# Substitutions at the interface of a nanobody and a predicted ORF protein

The surface that the nanobody covers on its target, a protein known as Predicted ORF, is largely helical. Two stretches of the chain contribute aliphatic side chains to it, with charged and polar residues around them. All structures and binding outcomes described here are computed by a structure prediction model rather than measured.

Target sequence: MARYMREDLRNDLKGINEVAKERGKVTYLEAQGRNGYTGLDEYSSITNRCIRTIKCGTPKECLHAALEWAI

Starting nanobody: QVQLVETGGGLVQAGGSLRLSCAASGSTSGIFFMGWFRQAPGKEREFVATISPNFSSTYYADSVKGRFTISRDNGKNMVYLQMHSLKPEDTAIYYCAAFVRVSGGKGKYLLYWGQGTQVTVSS

Predicted complex (target, then binder):
């Protein structure tokens, strides 16, 4: 069984971010490599600067947080 | 243009089991995630479990890990939530959700919800 990697999360975030945009969010999420972890960071769509970290953890944990954030 | 219908909710004693089903119909070819969320009275809707059809990946909220299992059929239009060792804290309306890429366009993505099914766990 293939492991869920950060690259898979990045691909899934494309769809998640578009759902959030259609729901009126003016921010988007990106996955970042950390020292042994993945960081899920929220960025302003206006400035493209990071405004906060939503989750640090495995790619799967970050996927969970992204799905919650989008609803 | 996706419709989601949940079934399988009901009243069960603590320690018991239930299996929830979600049938997706309509323009289902664009579904890239399906999952379960729940909402208890007076609380915000919270994530329970998700499954990615393309990667066969599953993920669970910490509060349900080891007790709940999400699965799908081979046709990818039915998603199940098998619940074991139910607790009164699991009492909620359980919603099926689908994240969908709409074909024929500009990469538009939509979130669809089912009507919900009530799960009540008595002590």
């Amino acid at each position: 069984m293939a492991r869920y990697m950060r690259e898979d999360l990045r691909n899934d975030l494309k769809g998640i971010n578009e759902v959030a945009k259609e729901r009126g969010k003016v921010t988007y999420l990106e996955a970042q490599g950390r020292n042994g972890y993945t960081g899920l960071d929220e960025y302003s769509s206006i400035t493209n600067r990071c405004i906060r970290t939503i989750k640090c953890g495995t790619p799967k944990e970050c996927l969970h947080a992204a799905l919650e954030w989008a609803i | 243009q996706v419709q989601l219908v949940e079934t399988g909710g009901g009243l069960v004693q603590a320690g018991g089991s239930l299996r929830l089903s979600c049938a997706a119909s309509g323009s289902t070819s664009g579904i890239f995630f399906m999952g379960w969320f729940r909402q208890a009275p007076g609380k915000e809707r919270e994530f329970v479990a998700t499954i990615s059809p393309n990667f066969s990946s599953t993920y669970y909220a910490d509060s349900v890990k080891g007790r709940f299992t999400i699965s799908r059929d081979n046709g990818k239009n039915m998603v199940y939530l098998q619940m074991h060792s139910l607790k009164p804290e699991d009492t909620a309306i359980y919603y099926c959700a689908a994240f969908v890429r709409v074909s024929g366009g500009k990469g538009k993505y939509l979130l669809y919800w089912g009507q919900g099914t009530q799960v009540t766990v008595s002590s």

In the starting complex, the binder's CDR3 lies against target G15, E18, V19, E22 and R23, and reaches target L67 through F99. In CDR1, F33 spans target D12 and L63, while CDR2 and the framework cover the target from K60 to I71. Each mutant is built on and compared with the template, the best design up to that point.

## The CDR3 side and the loop edges

Should the binder carry F99Y/G107K, its affinity is predicted to fall. In the template, F99 rests on target V19 and L67, and G107 grazes target E18; the mutant cannot be placed with confidence. A hydroxyl may be unwelcome among aliphatic side chains, but its effect cannot be separated from that of the lysine.

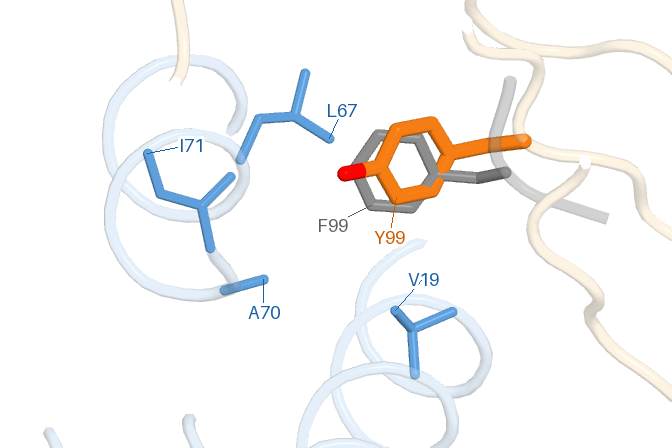
F99Y is shown with target V19, L67, A70 and I71, with the old side chain in gray, the new in orange and target residues in blue. Each close-up shows one of several predicted models, with close polar atoms joined by dashes; the text counts only contacts that most of the models share.

The L110K mutant is modelled to bind about as tightly as the template and is not kept. Leucine and lysine both only skim target V19, which suggests a peripheral position able to accept a charge. Elsewhere, binder F32 gains contact with target D12.

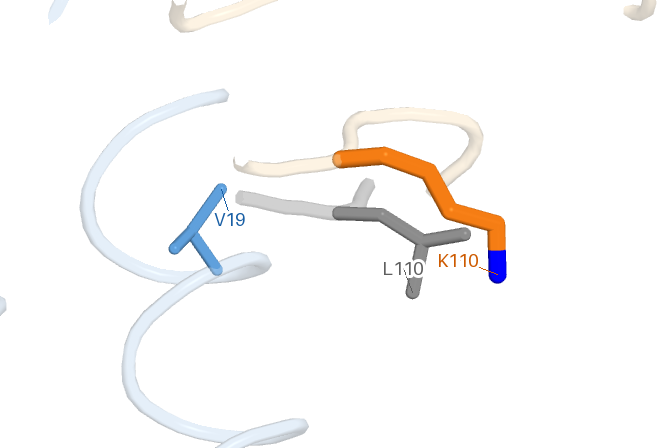
L110K is shown beside target V19.

According to the prediction, N54A/S103P binds much as the template does, and the template stands. Neither position holds a steady contact with the target before or after, although binder F32 trades target G15 for D12.

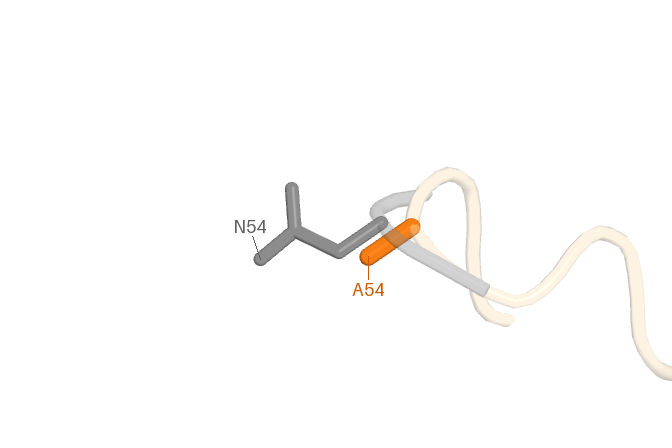
N54A is shown with no target residue near enough to draw.

## CDR2 and the flanking loops

As for T50S/Y59H, predicted binding ends up about where it was, so the pair is set aside. Binder T50 originally lies on target L67, and Y59 on target K60, E61 and H64. In a shifted pose, S50 hydrogen-bonds to target E68 and H59 leans on the same residue, while CDR1 loses contacts with target G15 and D12. The gains and losses may roughly cancel.

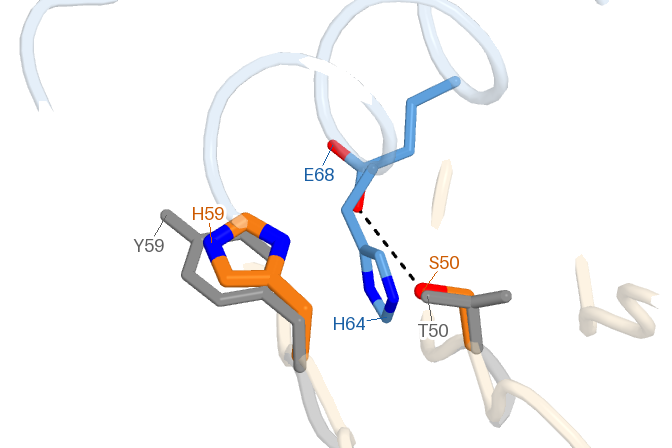
T50S/Y59H is shown with target H64 and E68, the old binder laid onto the new pose.

The complex bearing G107M is likely no different in computed strength, and the template is unchanged. Glycine brushes target E18, whereas methionine finds no lasting partner, so its added hydrophobic surface appears to go unused.

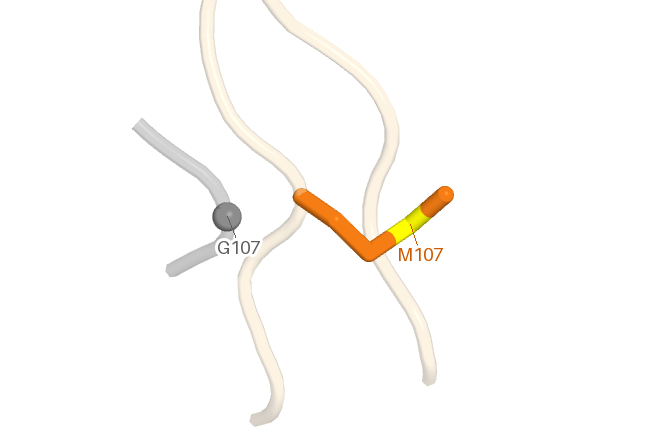
G107M is shown with no target residue within drawing distance.

With F32I/Y59E, the binder's affinity is expected to drop. The template sets F32 against target G15 and Y59 against target K60, E61 and H64, but the mutant has no reliable pose. A carboxylate near target E61 could be repelled, although the loss of either aromatic ring may also matter.

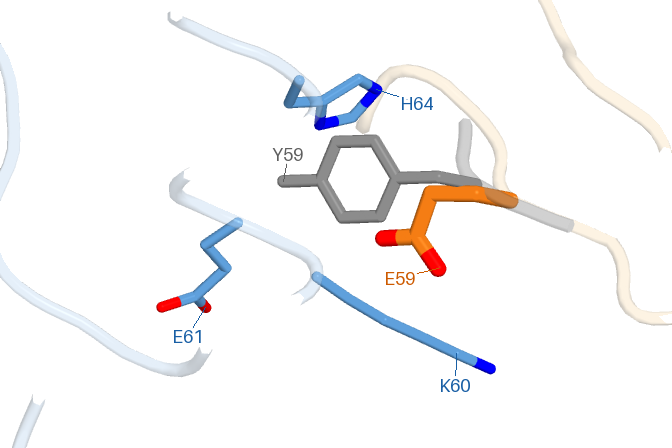
Y59E is shown with target K60, E61 and H64.

The K108R/L110K mutant has about the same predicted affinity as the template and is not adopted. Binder K108 lies against target E22; R108 gives up that contact, and K110 forms a salt bridge to the glutamate instead. Exchanging one partner of target E22 for another seems to bring little.

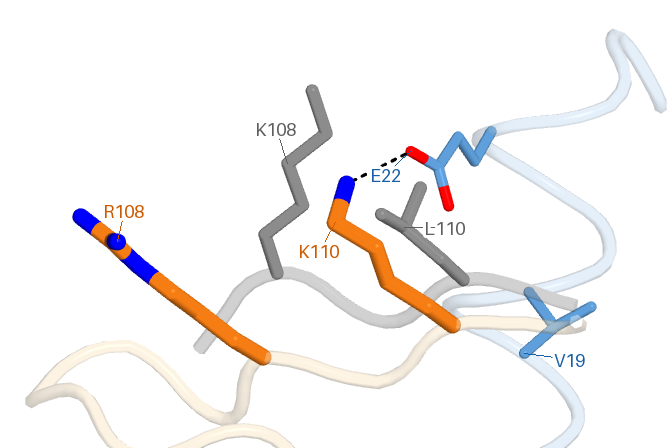
K108R/L110K is shown with target V19 and E22.

## Around the target's aliphatic patch

The prediction has F33A/S52V binding better, and this mutant becomes the template. Binder F33 had covered target D12 and L63, whereas A33 only grazes target L67. V52, replacing a serine with no steady contact, now sits on target L63. The pose shifts: binder T50 and S57 hydrogen-bond to target H64, and binder F32 moves from target G15 to L67. Binder F47 and Y59 let go of target H64 and E61, respectively. Removing the ring plausibly lets CDR2 settle against the helix, though neither substitution is tested alone.

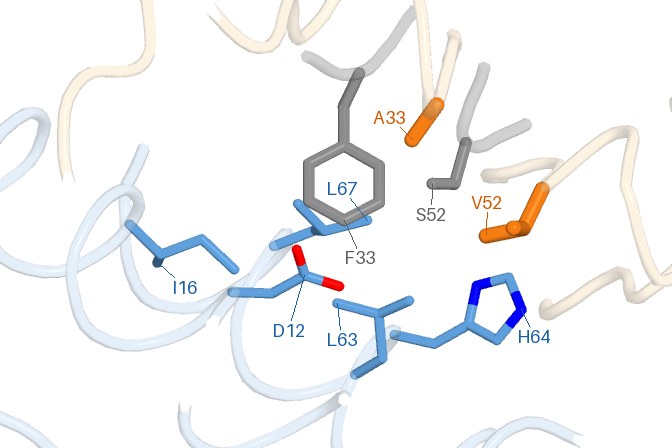
F33A/S52V is shown with target D12, I16, L63, H64 and L67.

In the case of L111M, the binder ends up with weaker modelled binding. L111 now touches target V19, R23 and I71. Methionine loses target R23, and binder F99 also parts from target I71. Leucine's branched tip probably fills this site better than a flexible, unbranched chain.

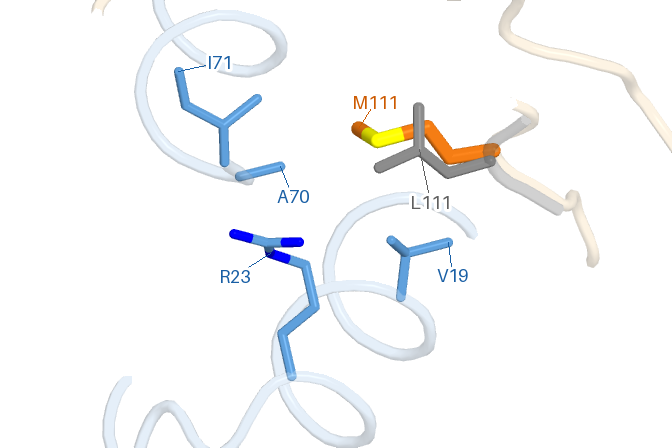
L111M is shown with target V19, R23, A70 and I71.

The complex with S103P is predicted to be tighter, and the proline is carried forward. Neither residue makes steady contact with the target, so contacts do not explain the gain. Proline may restrain CDR3 in a useful shape, but any such benefit depends on context, since it was not evident alongside N54A on the earlier template.

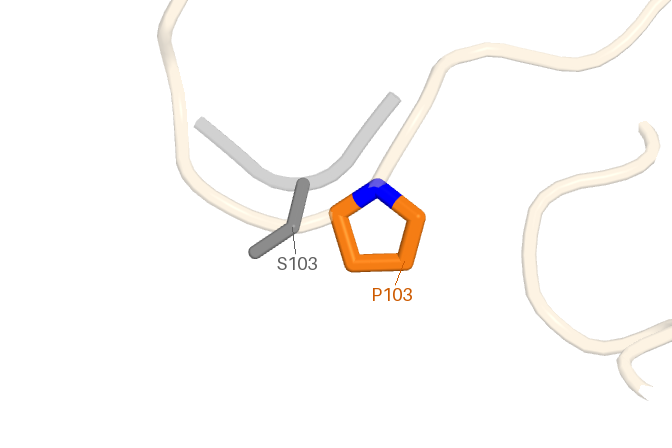
S103P is shown without target residues, none being close enough.

## The neighbourhoods of target D12 and H64

Should the binder carry R101Y/Y109W, its predicted affinity falls sharply. In the template, R101 forms a salt bridge with target D12 and Y109 hydrogen-bonds to it. Both bonds disappear, although W109 keeps packing against target D12 and G15 and adds I16. Binder F99 and L111 lose target I71, and binder F32 moves from target L67 to D12 and L63. The lost charge pair and the bulkier ring are both plausible causes.

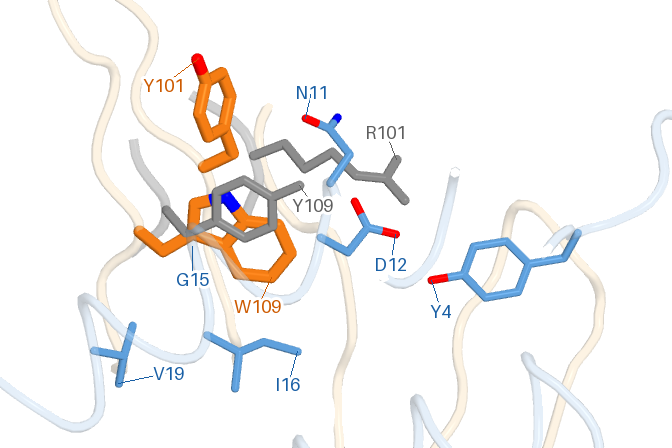
R101Y/Y109W is shown with target Y4, N11, D12, G15, I16 and V19.

The S57L mutant is computed to bind far less tightly than the template. Serine hydrogen-bonds to target H64, which a leucine side chain cannot do, and the mutant yields no trustworthy placement. Because the substitution comes alone, it points to a need for small size, a hydroxyl or both.

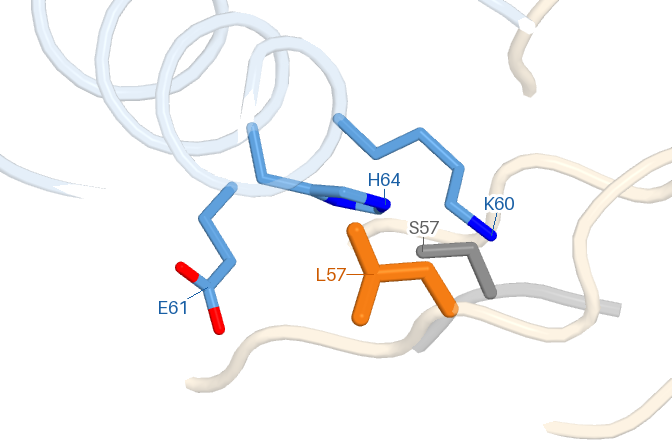
S57L is shown with target K60, E61 and H64.

According to the prediction, N54F/R101K binds worse than the template. Binder N54 touches target M1, whereas F54 has no stable partner. K101 preserves the salt bridge to target D12, binder Y109 gains target I16, and binder F32 again leaves target L67 for D12 and L63. Keeping the charge pair is thus not sufficient; the cost may lie in the phenylalanine or in losing arginine's broader hydrogen-bonding group.

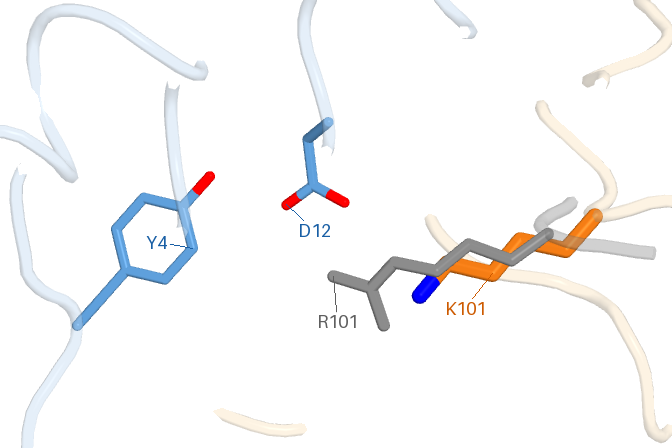
R101K is shown with target Y4 and D12.

## CDR3 between target V19 and I71

As for P53N/F99L, the binder is expected to bind about as well as before, and the template stays. P53 rests on target L63, a contact that asparagine does not keep. F99 packs against target L67 and I71, whereas L99 only brushes target I16, V19 and L67. Binder S57 adds a backbone hydrogen bond to target H64, and binder F32 exchanges target L67 for D12 and L63. The ring at position 99 appears dispensable.

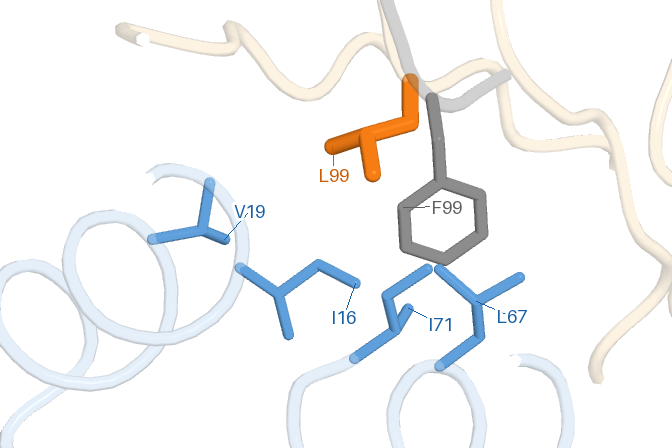
F99L is shown with target I16, V19, L67 and I71.

The complex bearing A33L/L111I is predicted to be much looser. A33 lightly touches target L67 and L111 lies on target V19, R23 and I71, but the mutant's position is too uncertain to assign contacts. Leucine may refill the space opened at position 33, and isoleucine may fit poorly at 111.

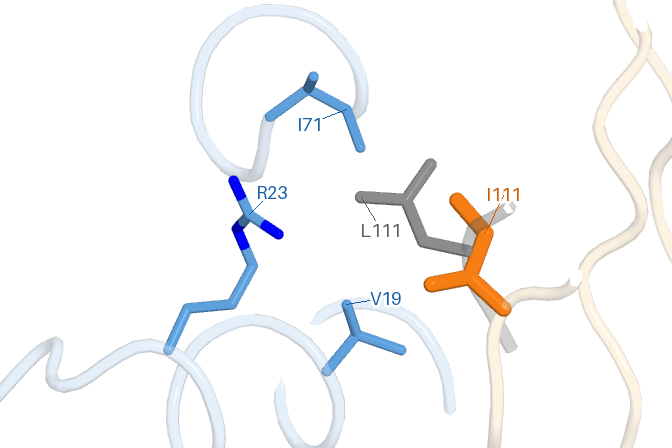
L111I from A33L/L111I is shown with target V19, R23 and I71.

If the binder carries G107I/L111I, its computed affinity drops steeply. G107 skims target G15, and I107 makes similarly faint contact with target N11 and G15. I111 keeps target V19 but loses R23 and I71. Branching next to the backbone probably limits its reach, in line with the earlier sensitivity of this position, though I107 may share the blame.

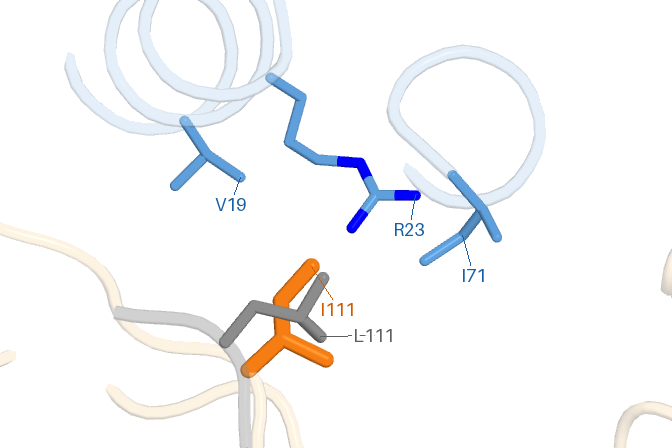
L111I from G107I/L111I is shown with target V19, R23 and I71.

The F99L/Y109F mutant is predicted to bind far more tightly than the template and replaces it. Position 99 moves from target L67 and I71 to V19. F109 gives up the tyrosine's hydrogen bond to target D12, but still packs against D12 and G15 and adds I16. Binder A33 now settles on target L67, as binder F32 moves to target D12 and L63. Since F99L brought no gain alongside P53N, the benefit may come from the less polar ring or from the two side chains fitting the aliphatic surface together.

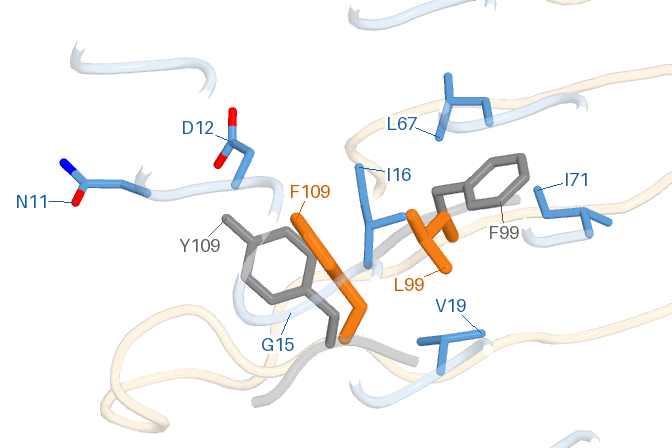
F99L/Y109F is shown with target N11, D12, G15, I16, V19, L67 and I71.

## The interface as a whole

The best design carries F33A/S52V/F99L/S103P/Y109F. Its predicted binding is far better than that of the starting nanobody, and its interface is modelled with confidence.

Final nanobody: QVQLVETGGGLVQAGGSLRLSCAASGSTSGIFAMGWFRQAPGKEREFVATIVPNFSSTYYADSVKGRFTISRDNGKNMVYLQMHSLKPEDTAIYYCAALVRVPGGKGKFLLYWGQGTQVTVSS

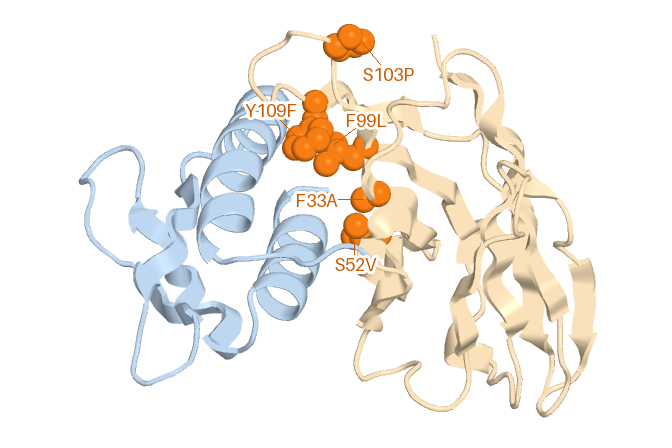
The whole final complex is shown with the target in pale blue, the binder in pale orange and the side chains that differ from the start as orange spheres.

Against target L63, H64 and L67, the predictions favor a small residue at binder position 33 paired with valine at 52, and small hydroxyl side chains at 50 and 57 to hydrogen-bond with the histidine. In CDR3 they favor arginine at 101 opposite target D12, proline at 103, and leucine at 99 together with phenylalanine at 109 to cover target G15, I16 and V19. Leucine at 111 spans target V19, R23 and I71, the last of which also meets framework F37 and W113.

Added charge at binder position 110 or bulk at 107 shows no predicted benefit. The clearest changes to avoid are leucine at 57 and the replacement of L111. On the weaker evidence of paired substitutions, the predictions also disfavor renewed bulk at 33, an acid at 59, tyrosine at 99, tryptophan at 109 and the loss of R101.